The target is holo-[acyl-carrier-protein] synthase from Sutterellaceae.

Target sequence: MIRGIGCDVVEVSRVADVLGKHGERFVERLLTENERPLYRKRKALGDSHALAFVASRWAVKEAVSKALGTGIAEDVTFQSMEVMHNAKGAPLMLFKDPLKERLMQEGLFVHVSITDEKSVVAAFAVAEQRS

Starting nanobody sequence: QVQLVESGGGLVQAGGSLRLSCAASGYGLRIKAAGWFRQAPGKEREGVAAMLVENGLTLYADSVKGRFTISRDKGKNTVYLQMDSLKPEDTATYYCAAILKTPGGKISLHWGQGTQVTVSS

Modelled complex:
Amino acid sequence: MIRGIGCDVVEVSRVADVLGKHGERFVERLLTENERPLYRKRKALGDSHALAFVASRWAVKEAVSKALGTGIAEDVTFQSMEVMHNAKGAPLMLFKDPLKERLMQEGLFVHVSITDEKSVVAAFAVAEQRS
Amino acid sequence: QVQLVESGGGLVQAGGSLRLSCAASGYGLRIKAAGWFRQAPGKEREGVAAMLVENGLTLYADSVKGRFTISRDKGKNTVYLQMDSLKPEDTATYYCAAILKTPGGKISLHWGQGTQVTVSS
Repeated sequence: MIRGIGCDVVEVSRVADVLGKHGERFVERLLTENERPLYRKRKALGDSHALAFVASRWAVKEAVSKALGTGIAEDVTFQSMEVMHNAKGAPLMLFKDPLKERLMQEGLFVHVSITDEKSVVAAFAVAEQRS
Repeated sequence: QVQLVESGGGLVQAGGSLRLSCAASGYGLRIKAAGWFRQAPGKEREGVAAMLVENGLTLYADSVKGRFTISRDKGKNTVYLQMDSLKPEDTATYYCAAILKTPGGKISLHWGQGTQVTVSS
């Protein structure tokens, strides 16, 4: 059962603008402790890789927040959502408490599709309620 | 410009079937993800079916599971919603939304304008 669907698009140039204004403080707000080493690895490959990584995480977290019905608000925060990858390289959404516990109680599972394009990232998120 | 156009709505008796189409206008488009939503008067818009093409996933709302099927025609950049065993509760305006990639690599989210489905008892 679908509880909600969310979509979002983030242009890499918008990320460049935000980082220009706010520096690494924005990255610290957007990314969890576990995501930051992945960001640093991409930054070591070049600024374009770092910007694309930030764009992807931003788009996914916005799309997921919409699929959950609130946007970024209450227990749905940038820090309560984490995008990792499984052994096959597919994106894996992880959640932190108290959001994790609420989703488990409600029987909610979140699925994401992320594009990997040079100048723009799009994300589509589906919140599935399993009874 | 890219547009999504829904068609196939109409009036149908309970127990009947309809097939909705959502066609993307434009040359060489690829569908990355698509969904169908519905909104009855006085109610909030709800998602009823989703297709995540890259993930190979199709998902349905509990109220339509087993009765509705989302599919696509890769060659025509068209997404379908086959609706069987229709009930009066399925009466709503149906909207599609999709993430589309152009030949130039631009990726964007689009919504259709909606098509009315009315199921009489």

None of these binders has been made or assayed; all structures and binding outcomes are computed.

How does A50L/I99V/L109F stack up against the starting design, our incumbent? Its predicted binding falls behind. Originally, binder I99 in CDR3 rests on target A122, A123 and F124, binder L109 meets target C7, and binder A50 grazes target I2, I5 and V126. The variant cannot be placed reliably. Reshaping this largely hydrophobic contact may spoil the fit, but no single mutation can be blamed.

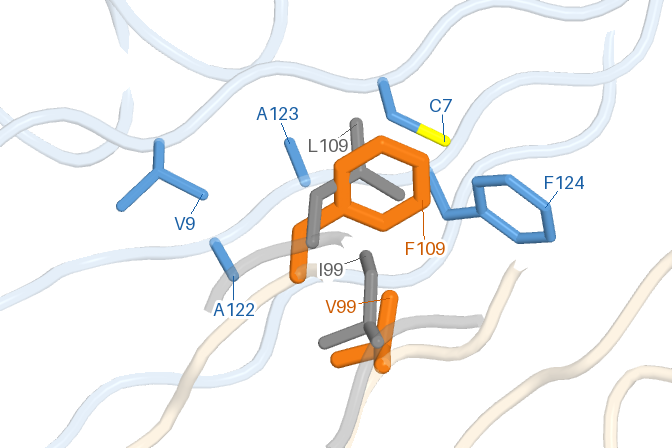
I99V and L109F near target C7, A122 and F124, with old side chains gray, new ones orange and target residues blue. These views use one predicted model apiece and draw its polar contacts as dashes; the text counts only contacts that most of the models share.

Does the I107Y design lose affinity for the target? No, predicted affinity is roughly preserved. The CDR3 isoleucine touches target T115, E117, V120 and A122, while the larger tyrosine meets V9, A122 and F124 in a shifted pose. Binder A50 gains contact with target I2, but losses include binder N55's hydrogen bond to the target V112 backbone. The changes appear to cancel, and the incumbent stays.

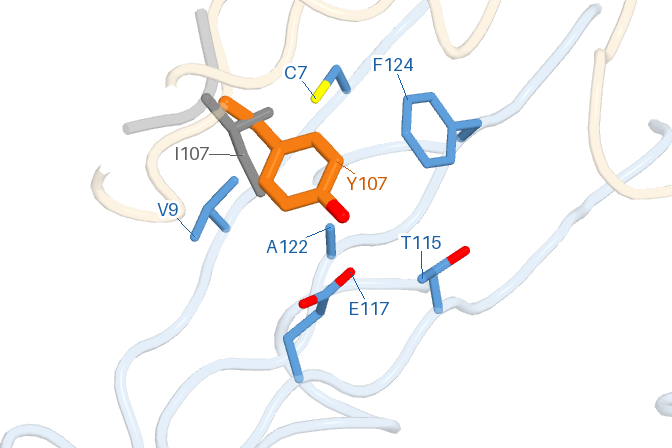
I107Y among target V9, T115, E117, A122 and F124, with the old binder laid onto the new pose.

Is I99L/I107V worth synthesizing for tighter binding? Probably not; modelled binding looks unchanged, so the incumbent stands. Binder L99 keeps target A122 and F124 and trades A123 for T115, while binder V107 trades target V120 for D116. Both side chains remain aliphatic and cover much the same surface.

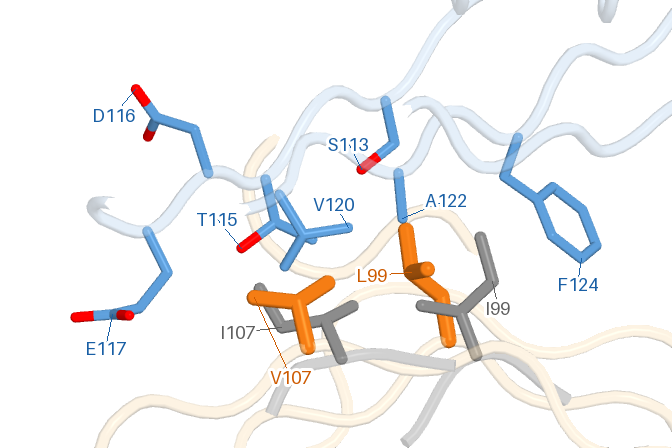
I99L and I107V beside target T115, D116, E117, A122 and F124.

How does G35S/L52Y/K101A alter the way the binder recognises the target? Predicted recognition worsens, and no dependable pose emerges. In the incumbent, L52 of CDR2 lies against target H111, S113, F124 and V126, and binder G35 skims target F124. Both grow larger, while alanine removes the charge behind binder K101's salt bridge to target E117. Crowding, the lost charge or both could be responsible.

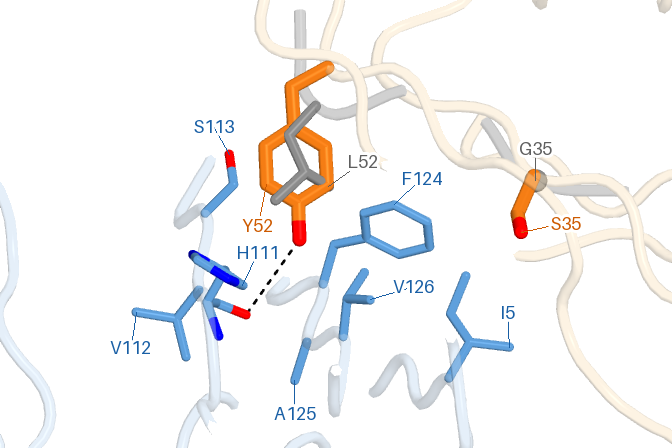
L52Y and G35S near target H111, S113, F124 and V126.

What does A33W do to binding? It is predicted to weaken it. Binder A33, in CDR1, sets its methyl group against target F124, whereas the tryptophan design has no convincing placement. Since this mutation stands alone, a reasonable inference is that the space beside the target's ring cannot hold an indole.

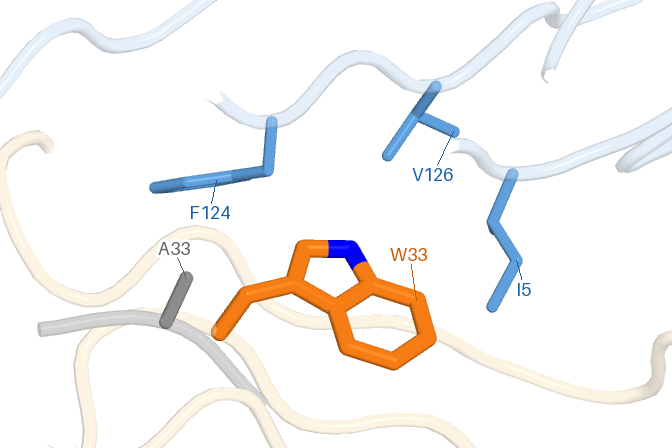
A33W beside target I5, F124 and V126.

Does G35A/L52R/I99G cost us anything in binding? Yes, computed binding drops, and the pose becomes uncertain. Arginine brings a charge to where binder L52 meets target F124 and V126, glycine strips away binder I99's side chain, and alanine adds bulk near target F124. Each could disturb this nonpolar patch, but their effects cannot be separated.

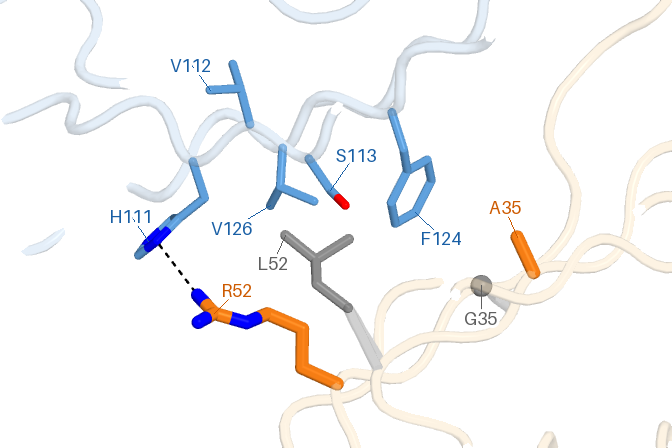
L52R and G35A near target H111, F124 and V126.

Where does E54W/I99F/L109F stand against the incumbent? Behind it in predicted binding. Binder E54, in CDR2, only brushes target S113 and I114, but binder I99 and L109 already sit against the target's strands. With aromatic rings at all three positions, no trustworthy complex is found, perhaps because the surfaces no longer have room to meet.

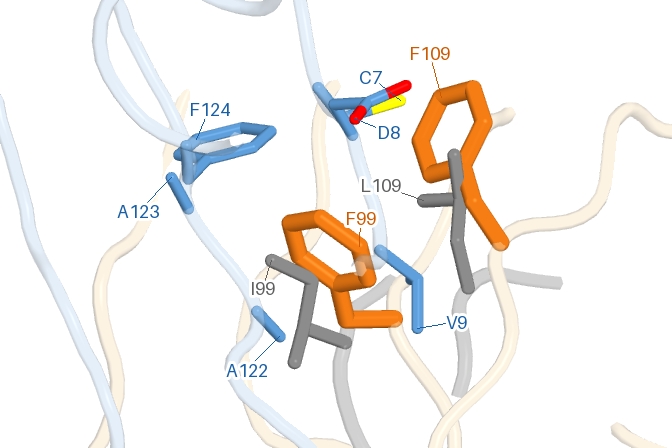
I99F and L109F near target C7, V9, A122 and F124.

Does the G35W design lose affinity? Yes, a loss is predicted. Binder G35, in CDR1, is just within reach of target F124, and the variant has no reliable pose. Serine and alanine here also appear in poorer designs, though with other mutations. The position may simply lack room for a side chain.

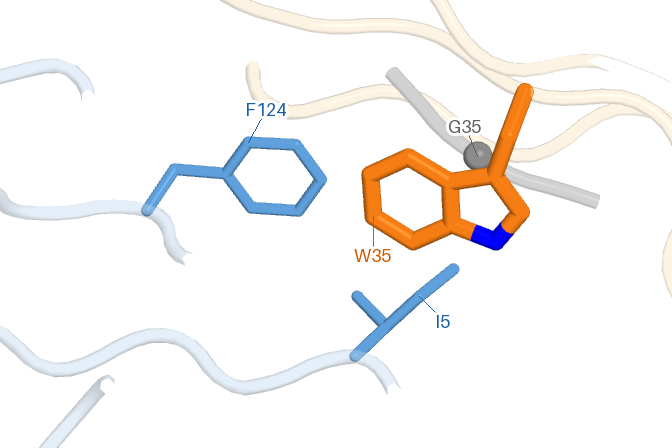
G35W beside target I5 and F124.

Is L52N/S108M/L109F worth making if the goal is tighter binding? No, it is expected to bind worse. Asparagine puts a polar amide where binder L52 covers hydrophobic target residues. The other mutations enlarge binder S108, at the edge of target V9, and binder L109, against target C7. Without a credible new pose, the cause remains unresolved.

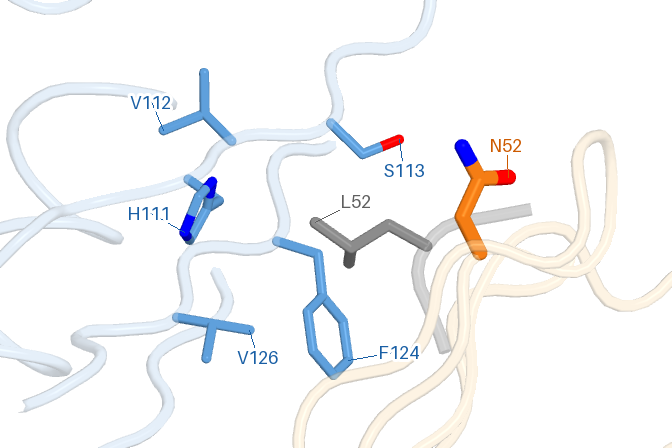
L52N near target H111, F124 and V126, with the variant laid onto the earlier design's pose.

How does K106R alter recognition of the target? Predicted recognition improves, and this design becomes the incumbent. Neither lysine nor arginine at this CDR3 position holds a lasting contact with the target, and both are positively charged. The contacts do not explain the gain.

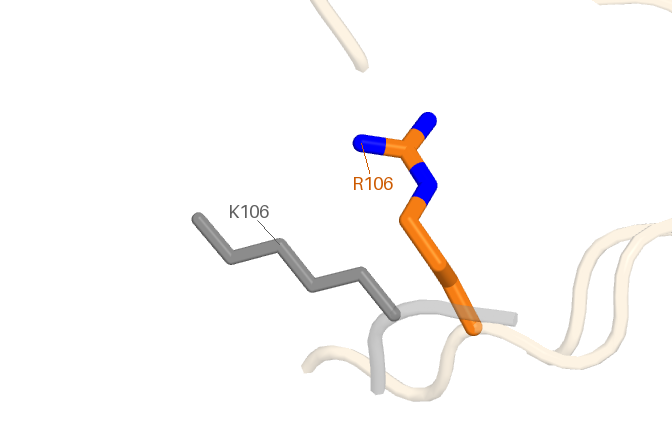
K106R, with no target residue close enough to be drawn.

What does L109H do to binding? It weakens predicted binding greatly. In the incumbent, L109 nestles against target C7 and V9; with histidine, the binder cannot be positioned with confidence. A flat, more polar ring is probably a poor substitute for leucine's shape on these nonpolar side chains.

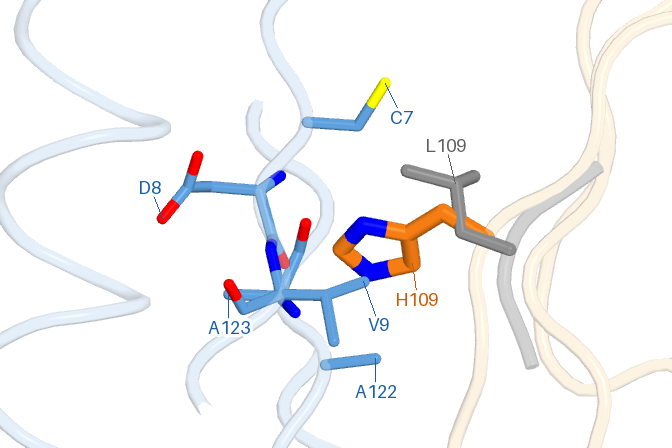
L109H near target C7, D8 and V9, with the variant laid onto the earlier design's pose.

Does T102S/P103S/I107V cost any binding? No, it brings a large predicted gain, and all three mutations join K106R in the incumbent. Binder V107 keeps target T115, D116 and E117, gives up V120 and adds a hydrogen bond from its own backbone to target E117. Binder I99 also picks up target T115. Binder positions 102 and 103 make no persistent contact before or after, so the serines may act by letting CDR3 settle differently. No mutation earns the credit alone, and I107V earlier gives no gain alongside I99L.

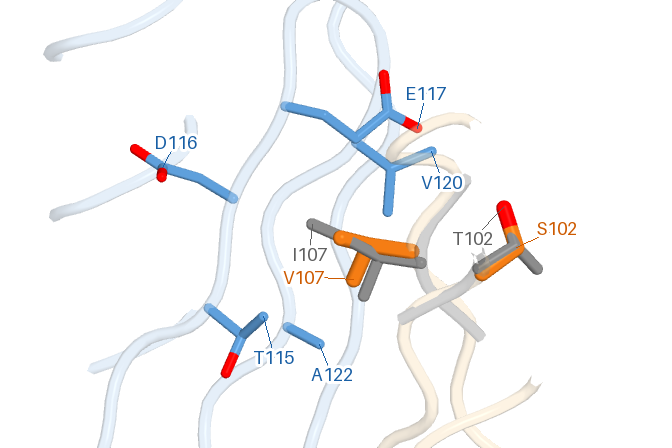
I107V and T102S with target T115, D116 and E117.

How does L109I compare with the incumbent? It is far behind in predicted binding. Isoleucine retains leucine's contacts with target C7, D8 and V9 and even adds A122, so the contacts do not account for the drop. Branching closer to the backbone may suit this part of CDR3 poorly; touching more residues does not guarantee a better fit.

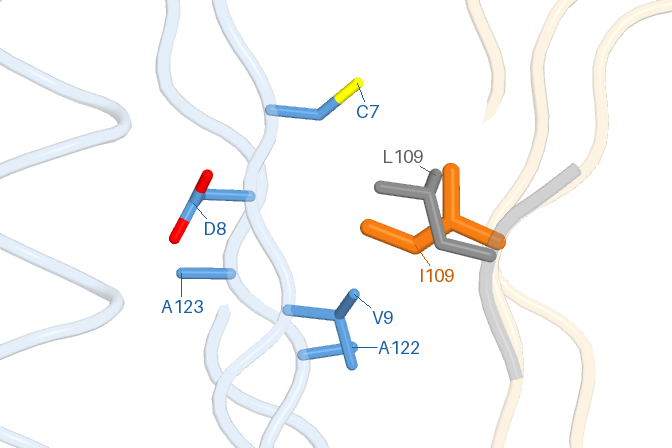
L109I against target C7, D8, V9 and A122.

Does the V107T/L109W design give up affinity? Yes, predicted affinity falls sharply, and the pose is unresolved. Threonine adds a hydroxyl where binder V107 meets target T115, D116 and E117, and tryptophan replaces the leucine lying on target C7, D8 and V9. The single mutations at binder position 109 make tryptophan the likelier cause, though this design does not isolate it.

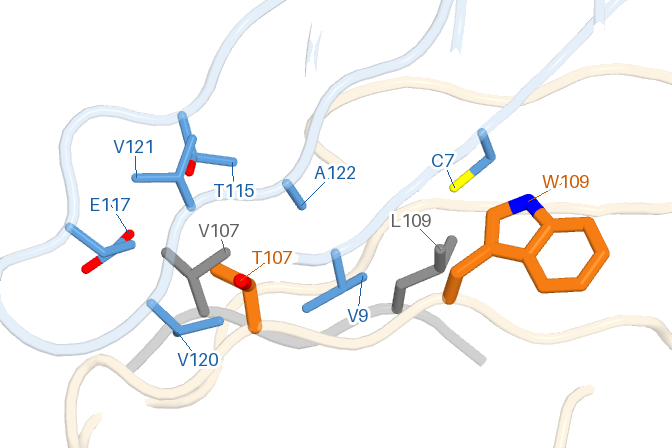
V107T and L109W near target C7, V9, T115 and E117.

Would L52F/L57Y/G105S be worth synthesizing for tighter binding? No, it is predicted to bind far worse. In the incumbent, CDR2 residues L52 and L57 both contact target H111, with L52 also reaching target F124 and V126, while binder G105 lightly touches target E117. No reliable complex is found. The rings may crowd the CDR2 contact, or serine may restrict CDR3.

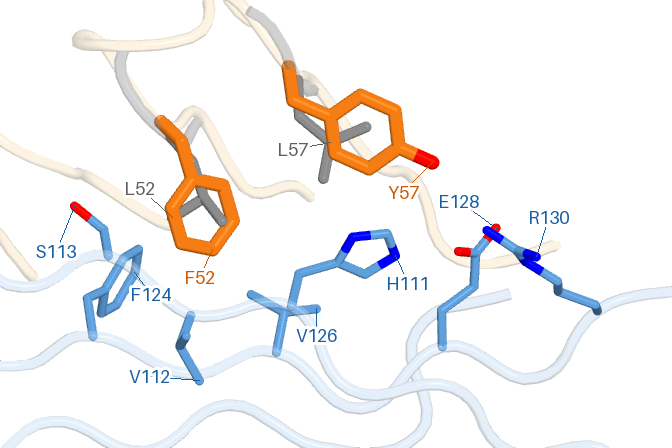
L52F and L57Y around target H111, F124 and V126.

How does I99T/V107G change the way the binder recognises the target? Modelled recognition improves, and both mutations enter the incumbent. Binder T99 keeps target A122 and F124 but releases T115 and A123. Binder G107 sheds valine's side-chain contacts while retaining its backbone hydrogen bond to target E117. Binder K101 now reaches target T115 and regains its salt bridge to E117, although binder L52 loses target V126 and binder W111 loses target C7. Together, the smaller residues may let the loop make better polar contacts.

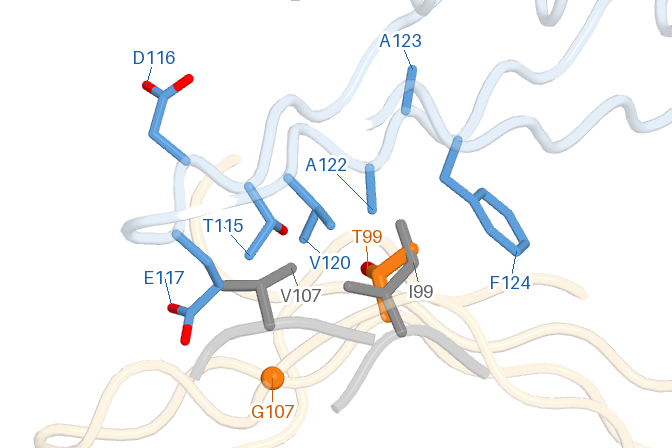
I99T and V107G beside target T115, E117, A122 and F124.

What does G105P do to binding? It weakens predicted binding severely. Binder G105 makes only glancing contact with target E117, and proline makes no consistent contact. Yet target E117 loses its salt bridge with binder K101 and its hydrogen bonds with the backbones of binder R106 and G107. Proline's constrained backbone probably prevents the loop shape that supports them.

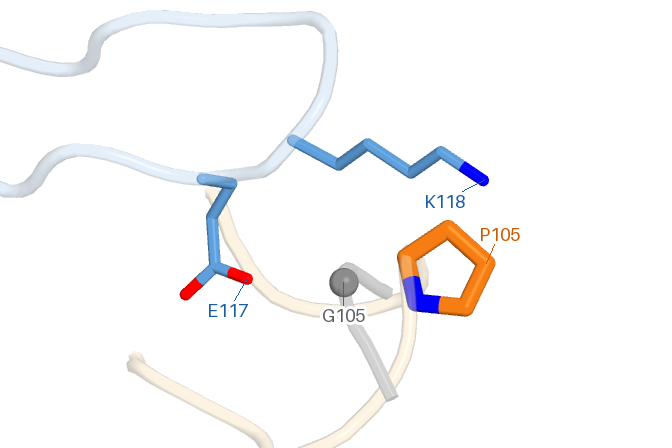
G105P near target E117 and K118.

The best design overall carries I99T/T102S/P103S/K106R/V107G through the steps above, the last amounting to I107G relative to the start. It has a confidently modelled interface and is predicted to bind far better than the starting nanobody.

Final sequence: QVQLVESGGGLVQAGGSLRLSCAASGYGLRIKAAGWFRQAPGKEREGVAAMLVENGLTLYADSVKGRFTISRDKGKNTVYLQMDSLKPEDTATYYCAATLKSSGGRGSLHWGQGTQVTVSS

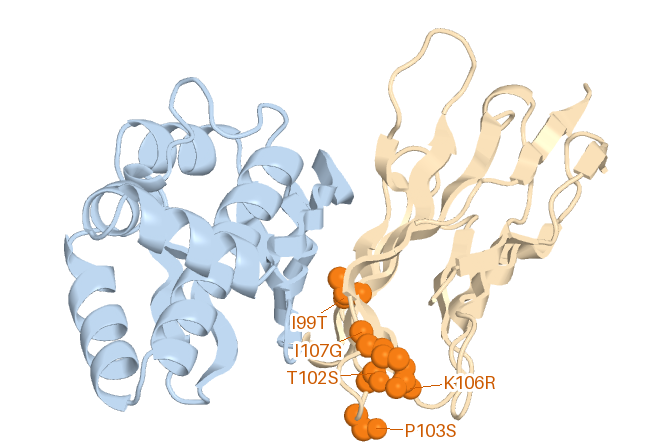
The final complex, with the target pale blue, the binder pale orange and side chains that differ from the start as orange spheres.

The predictions favor a binder that lays modestly sized side chains across the target's strands. Binder A33, L52 and T99 gather at target F124, binder L52 and L57 meet target H111, and binder L109 covers target C7, D8 and V9. Leucine is preferred at 109, where even isoleucine fares far worse. Binder F37 and L59 add hydrophobic contact, and binder N55 and Y60 hydrogen-bond to the target backbone, though these four are never varied.

Around target E117, the predictions favor polar contacts from CDR3: a positive side chain at binder K101 and backbone hydrogen bonds from binder S102, R106 and G107, with glycine kept at 105. They disfavor proline at binder position 105 and tryptophan at 33 or 35. Every design replacing binder L52 also fares worse, though always alongside other mutations, and no design that adds an aromatic ring improves predicted binding.